Side-chain substitutions in a nanobody directed at a thioredoxin family protein

The target is a thioredoxin family protein from Bacteroidota, with the sequence: MTPEELDQKIKNTQGILVYFKNDFCAPCKALRPKVSDLMETAFPQMEMVVVDTVTHPELAGKYNVFGNPTILVFFEGREYIRKSKYISMPEMQGEVERLYNMVFEA

The starting binder is a nanobody (VHH), numbered sequentially along its chain, with the sequence: EVQLVESGGRLVRTGGSLRLSCAASGSISGIVLFGWFRQAPGKEREVVALIAGSSGKAWHADFVKGRFTISRDNAKNTVYLQMNSLKPEDTAVYYCAADDQPRAKDYWGQGTQVTVSS

Predicted complex (target, then binder):
């Protein structure tokens, strides 16, 4: 996926979570299945995209992402949530849920 | 722990060149990504360039593409930013950063001042 393709996907998707990781990141490995499961069960109208920052530094650079894991959440093409490193699943779920309900329940 | 020390920042004239250095020391074997960032007065810090530690794959922001080049000397554990065709808009404090994945920590240097006069 090129930076242009990801940008178009973000702009054309009503709700999308972008998960930045690398293969050497133990917190990324532990967190990723929890985020995947949350997206499937609680936020089924959103999409999830996974980006490897080591093999694709151009994607990290485009979105000003340096640390891993980093979660960006976009609604209607705009970034509303940015969390890095030690990410609280309950905190993130609450923040996403509030925005999700505003976008998809209206 | 990882320590990053930037050097090479100084006053240069428009059109000039400068090479910044970032010496990395300590427990650096876990670092997978290095970057150069800059912060001008009253502005947010912005990414200038990134380099992957294992592959050497690099990325440069559009506003510096063709003028700046990030590189790494594996033997010296040093990351460089070669800055050519400098403009007054490049005036900022430049920071080196490292992403240490086993420890889930970002490390930042103290910064080095680059000033480009007209």
């Amino acid at each position: 996926m090129t930076p242009e393709e990801l940008d178009q996907k973000i702009k054309n998707t009503q709700g999308i979570l972008v998960y930045f990781k690398n293969d050497f990141c133990a917190p990324c490995k532990a967190l990723r299945p929890k985020v995947s499961d949350l997206m499937e069960t609680a936020f089924p109208q959103m999409e999830m995209v996974v980006v490897d920052t080591v093999t694709h530094p151009e994607l990290a650079g485009k979105y000003n992402v340096f640390g891993n894991p980093t979660i960006l959440v976009f609604f209607e093409g705009r970034e509303y949530i940015r969390k890095s490193k030690y990410i609280s699943m309950p905190e993130m779920q609450g923040e996403v849920e509030r925005l999700y309900n505003m976008v998809f329940e209206a | 722990e990882v320590q990053l020390v930037e050097s090479g920042g100084r006053l240069v004239r428009t059109g000039g060149s400068l090479r910044l250095s970032c010496a990395a020391s300590g427990s650096i074997s876990g670092i997978v990504l290095f970057g150069w960032f800059r912060q001008a007065p009253g502005k947010e810090r912005e990414v200038v360039a990134l380099i992957a530690g294992s592959s050497g794959k690099a990325w440069h922001a559009d506003f510096v593409k063709g003028r700046f080049t990030i590189s790494r000397d594996n033997a010296k554990n040093t990351v460089y930013l070669q800055m050519n065709s400098l403009k007054p808009e490049d005036t900022a404090v430049y920071y080196c950063a490292a992403d240490d994945q086993p420890r889930a920590k970002d490390y930042w240097g103290q910064g080095t001042q680059v000033t480009v006069s007209s």

None of these binders has been made or assayed; all structures and effects on binding are predictions.

The first trial, G35D in CDR1 of the binder, is predicted to diminish binding. Neither the starting design nor the variant can be placed reliably on the target, so no contacts explain the cost of replacing glycine with a charged side chain. The starting design remains the template, the best design so far and the one on which the next substitution is made.

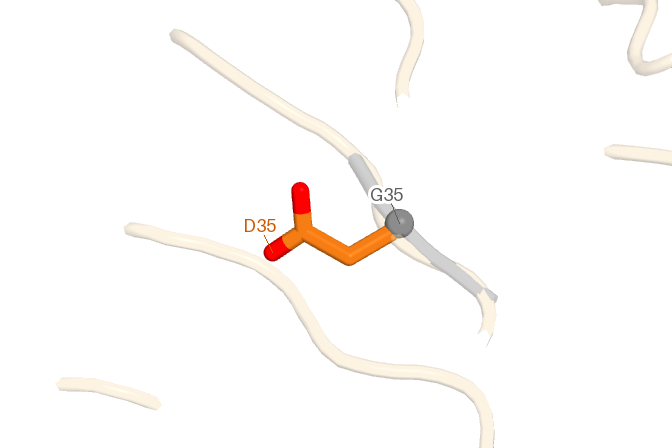
G35D with the old binder laid onto the new pose, the old residue in gray and the new in orange; target residues, blue in the close-ups, are too distant to be drawn here. The close-ups each come from a single predicted structure, whose polar contacts are dashed; only those that persist from model to model count as bonds in the text.

The substitution L50Y, in CDR2, leaves predicted binding about the same. It exchanges an aliphatic side chain for a larger aromatic one, but the binder's position is uncertain with either, and little can be inferred about the site. The template keeps Leu50.

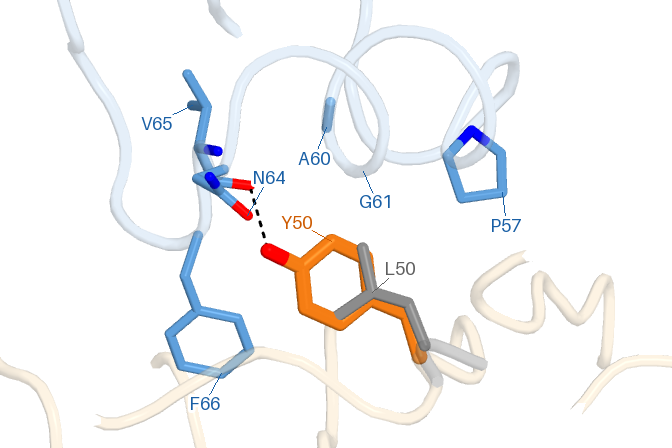
L50Y with target residues Pro57, Ala60, Gly61 and Phe66.

In CDR3, D99N is predicted to boost binding. The binder now takes up a well-defined position, in which its Asn99 lies against target Phe66 and forms a hydrogen bond to that residue's backbone. Asparagine has nearly the shape of aspartate, but it is neutral and can donate hydrogen bonds, which probably suits this stretch of backbone better than a short carboxylate does. The variant becomes the template.

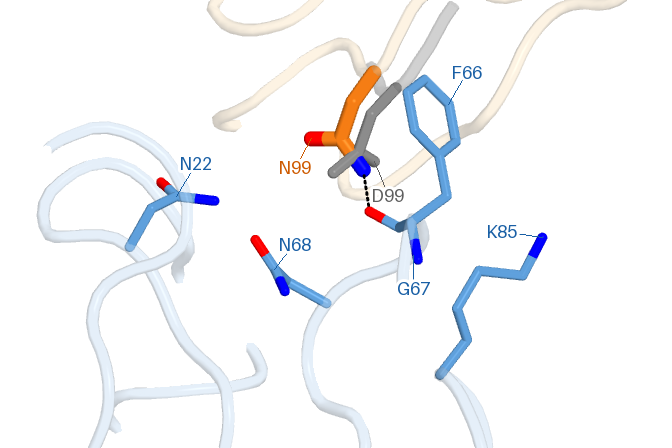
D99N with target residues Asn22, Phe66, Gly67, Asn68 and Lys85.

At the neighboring CDR3 position, A98W makes no appreciable difference to the score. Alanine and tryptophan alike only graze target Phe66. Since so large a ring adds no real contact, the side chain probably points away from the interface. The substitution is not retained.

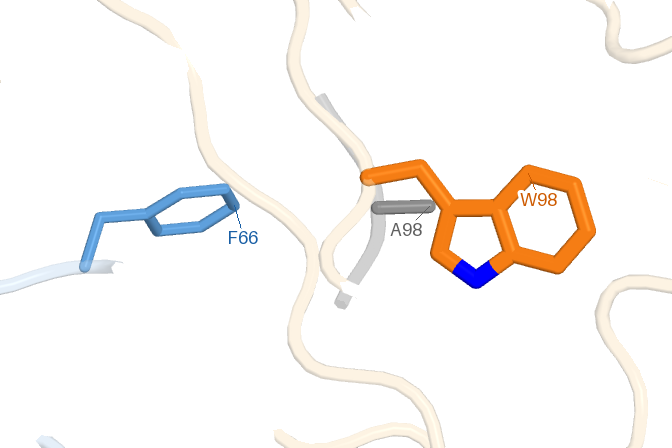
A98W with target Phe66.

The L50K variant is predicted to bind far worse. In the template, binder Leu50 rests against Ala60 and Phe66 of the target, whereas with lysine the complex no longer has a dependable arrangement. A methyl group and a phenyl ring would offer a buried charge little compensation for the water it gives up, which is the likely source of the penalty. Leu50 stays.

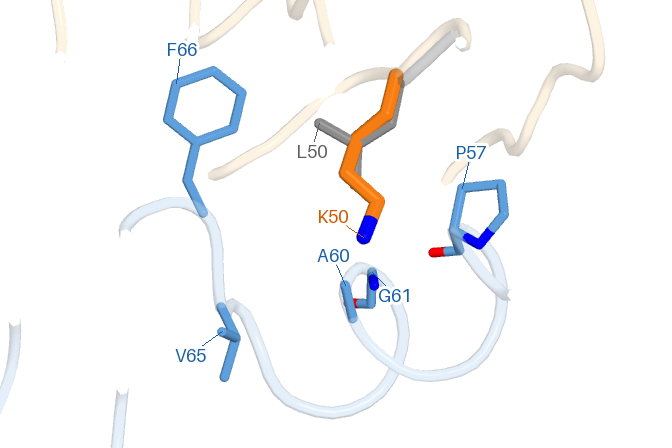
L50K laid onto the template's pose, with target Pro57, Ala60 and Phe66.

With F34K, in CDR1, predicted binding is essentially unchanged. Both the old and the new side chain make only glancing contact with target Phe66. The contrast with the preceding trial suggests that the cost of a lysine depends on whether it enters the interface, which position 34 hardly does. The template keeps Phe34.

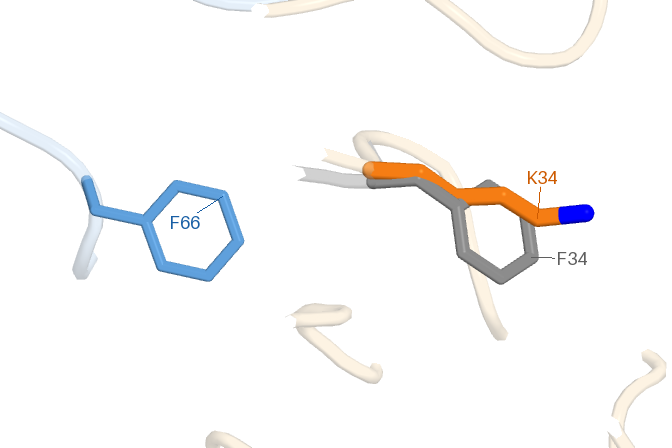
F34K with target Phe66.

L33M, also in CDR1, is predicted to stabilize the complex. Binder Leu33 contacts target Phe66, and Met33 preserves that contact while extending to Pro57 in a target helix. Methionine is similarly nonpolar but longer and unbranched, which plausibly lets it span the two rings. The substitution joins D99N in the template.

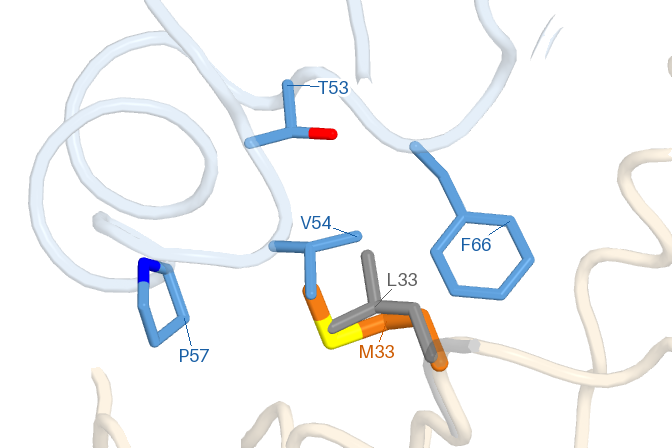
L33M with target residues Thr53, Val54, Pro57 and Phe66.

The CDR3 variant Q101S is superior by the score. Binder Gln101 hydrogen bonds to target Asn22 and lies against Asn22, Phe24 and Cys25. Serine keeps the hydrogen bond and the contacts with Phe24 and Cys25 using a much shorter side chain. Elsewhere, binder framework residue Val47 gains a contact with target Gly61 and a hydrogen bond from its backbone to target Asn64. The smaller residue may allow the whole nanobody to settle more closely. Ser101 is carried forward.

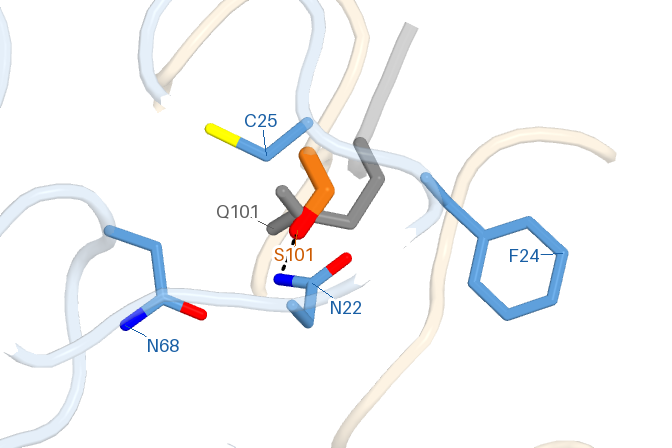
Q101S with target residues Asn22, Phe24, Cys25 and Asn68.

At the same position, S101D is predicted to diminish binding sharply. Binder Asp101 hydrogen bonds to both Asn22 and Asn68 of the target and still touches Cys25, but it loses contact with Phe24. An added hydrogen bond is thus no guarantee of improvement. Here the cost of stripping water from a carboxylate, together with the lost aromatic contact, probably outweighs it. The template retains serine.

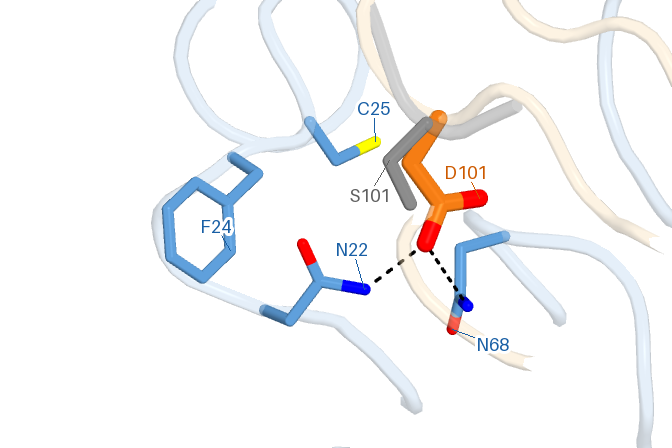
S101D with target residues Asn22, Phe24, Cys25 and Asn68.

G35V, in CDR1, is predicted to destabilize the complex severely. Valine makes fuller contact with target Phe66 than glycine does, but the surrounding interface rearranges. Binder Met33 and Leu50 both lose Phe66, picking up target Thr53 and Pro57 respectively, and binder Val47 loses target Gly61. Glycine appears to leave the space that Phe66 needs to reach its other partners, a reading also compatible with the earlier result for aspartate. Gly35 is kept.

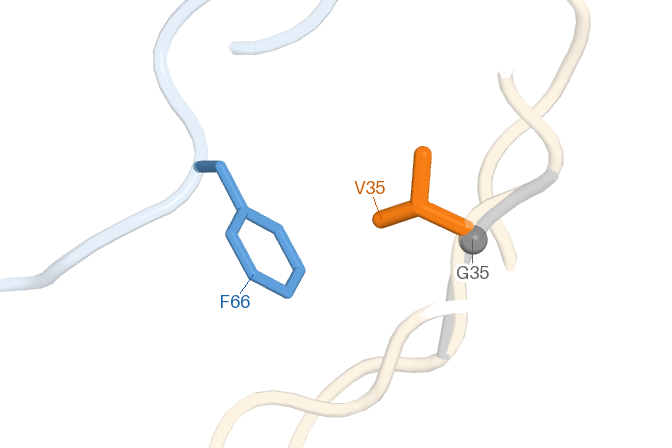
G35V with target Phe66.

The CDR2 substitution S54Q is neutral by the score. Neither serine nor glutamine makes a persistent contact with the target, as would be expected of a position facing solvent. The hydrogen bond between the backbone of binder Val47 and target Asn64 disappears without evident cost. The template is unchanged.

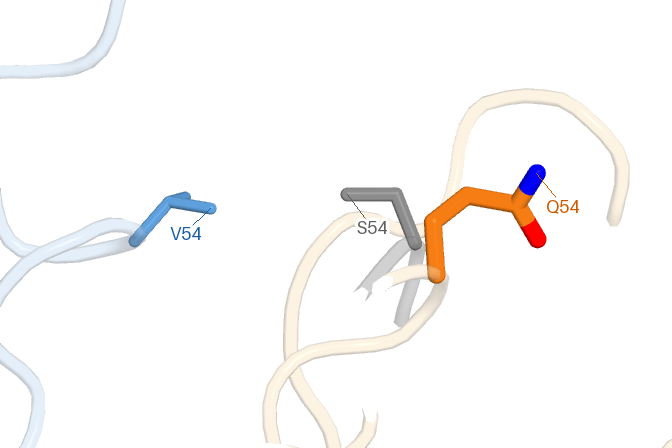
S54Q with target Val54.

With L50E, the nanobody is predicted to bind far worse. The contacts of binder Leu50 with target Ala60 and Phe66 give way to a complex that cannot be modelled with confidence. Because lysine has the same effect, the difficulty is probably a charge of either sign against this nonpolar patch. Glutamate is not adopted.

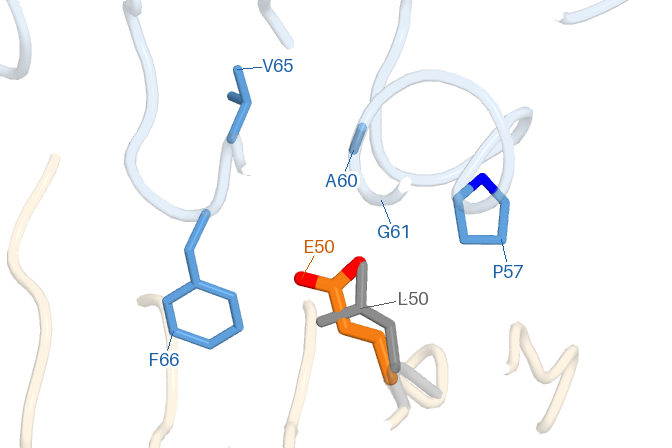
L50E laid onto the template's pose, with target Pro57, Ala60 and Phe66.

N99E, in CDR3, has little net effect on predicted binding. Glutamate stays against target Phe66, adds Gly67, and hydrogen bonds to the backbone of Asn68 in place of that of Phe66. Meanwhile, binder Val47 loses its contact with target Gly61 and its hydrogen bond to Asn64. Negative charge alone therefore cannot explain the poorer showing of the original Asp99, and the longer glutamate may reach a backbone partner that aspartate cannot. Asn99 remains in the template.

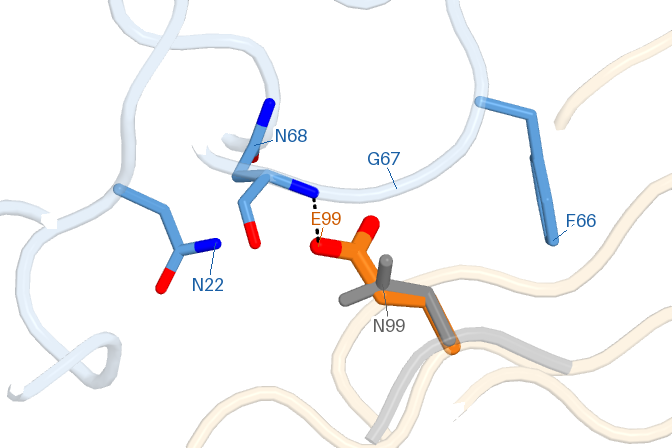
N99E with target residues Asn22, Phe66, Gly67 and Asn68.

The L50I variant is inferior by the score. Isoleucine maintains the contact with target Phe66 but not with Ala60, and binder Met33 shifts from target Pro57 to Thr53. The two isomers differ in where they branch, so the site seems to select for shape as well as nonpolar character. The penalty is smaller than for either charged residue, but leucine is again retained.

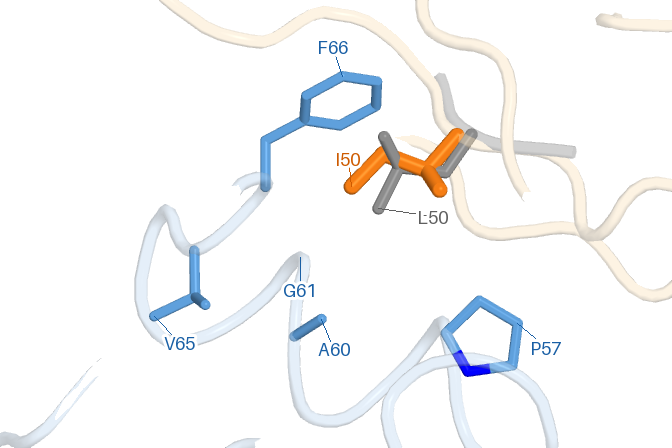
L50I with target residues Pro57, Ala60, Gly61 and Phe66.

In CDR3, A104F is predicted to boost binding. Binder Ala104 reaches only Pro27 of the target, whereas phenylalanine lies among Cys25, Pro27, Pro69, Lys85 and Tyr86, and its backbone hydrogen bonds to Lys85. Binder Asp106 also moves from target Phe66 to Lys85, and binder Leu50 gains target Pro57. The ring probably fills a largely nonpolar hollow that a methyl group leaves open, with proline and tyrosine rings making suitable partners. This variant becomes the template.

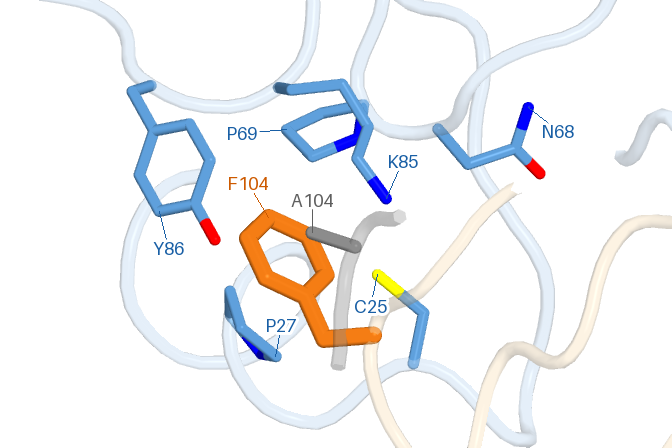
A104F with target residues Cys25, Pro27, Pro69, Lys85 and Tyr86.

F104G is predicted to destabilize the complex. Glycine only brushes Pro27, Lys85 and Tyr86 of the target, and binder Asp106 returns from target Lys85 to Phe66. Together with the alanine result, this supports the inference that the position benefits from a side chain large enough to cover the patch, although added loop flexibility may also contribute. Phe104 stays.

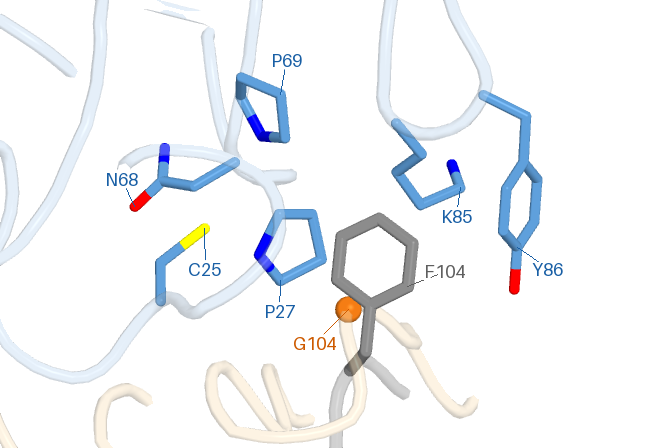
F104G with target residues Cys25, Pro27, Pro69, Lys85 and Tyr86.

The S101P variant is far inferior by the score. Proline sits against target Asn22, Phe24 and Cys25, but the hydrogen bond to Asn22 is gone. The effects spread further: binder Asn99 loses its hydrogen bond to the backbone of target Phe66, binder Leu50 loses target Pro57, and binder Asp106 gains a contact with Phe66. Proline's constrained backbone probably distorts CDR3, and the template keeps serine.

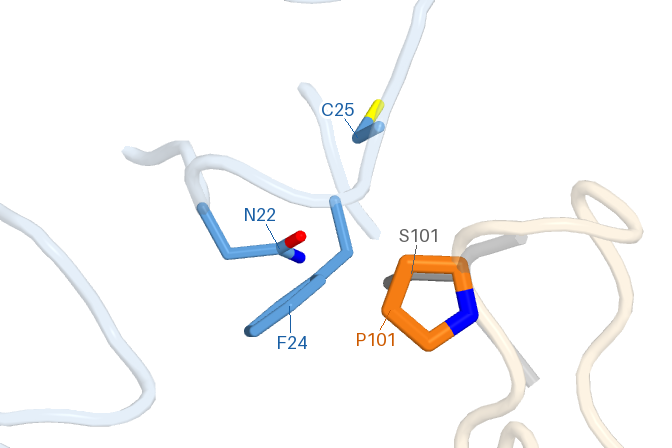
S101P with target residues Asn22, Phe24 and Cys25.

With S101I, the nanobody is predicted to bind worse. Isoleucine also meets target Asn22, Phe24 and Cys25 without forming the hydrogen bond. In CDR1 of the binder, Val32 loses target Phe24 while Met33 gains target Val54, which suggests that the added bulk displaces neighboring residues. Serine is retained, and of the residues tried here it alone is at once small, neutral and polar.

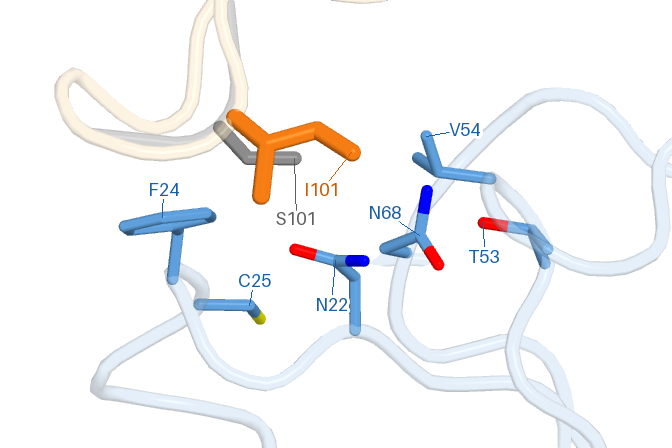
S101I with target residues Asn22, Phe24, Cys25 and Val54.

The best design overall carries L33M, D99N, Q101S and A104F. It is predicted to bind far better than the starting design, and its interface is modelled with confidence. Its sequence is: EVQLVESGGRLVRTGGSLRLSCAASGSISGIVMFGWFRQAPGKEREVVALIAGSSGKAWHADFVKGRFTISRDNAKNTVYLQMNSLKPEDTAVYYCAANDSPRFKDYWGQGTQVTVSS

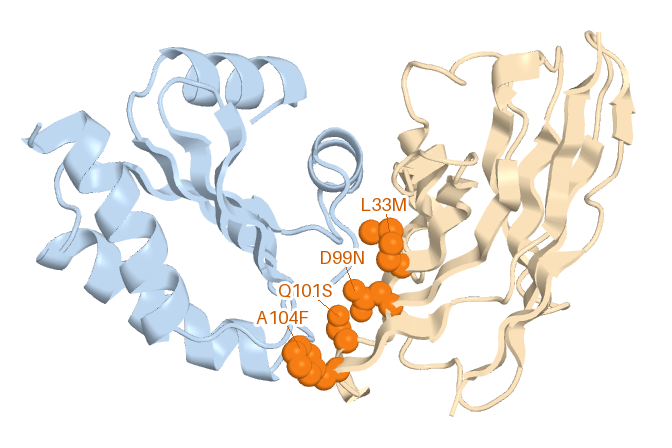
The whole final complex, with the target in pale blue, the binder in pale orange and the side chains that differ from the start as orange spheres.

Against this target, the predictions favor a binder that surrounds the loop residue Phe66 while leaving it room. Binder Met33, Phe37, Leu50, Ala97 and Asn99 form that enclosure, and Gly35 appears to supply the space. Position 33 does better with flexible methionine, which also reaches target Pro57, and position 50 does best with leucine. Position 99 favors a side chain that can hydrogen bond to the target's backbone, with asparagine and glutamate about equal. Further along CDR3, the preference is for a small, neutral hydrogen-bonding residue at 101, facing target Asn22, and a large aromatic residue at 104, among target Pro27, Pro69 and Tyr86.

Other modelled contacts complete the interface, although no trial tests them directly. Binder Val32 and Pro102 meet target Phe24, binder Trp59 lies along the target helix bearing Pro57, and the backbones of binder Arg45 and Val47 hydrogen bond to target Asn64. Binder Lys57 and Asp106 form salt bridges with target Glu58 and Lys85, respectively.

The substitutions tried at binder positions 34, 54 and 98, which scarcely meet the target, make little difference. The predictions disfavor charge or a β-branched side chain at 50, added bulk at 35, a short carboxylate at 99, aspartate, proline or a bulky residue at 101, and removal of the ring at 104.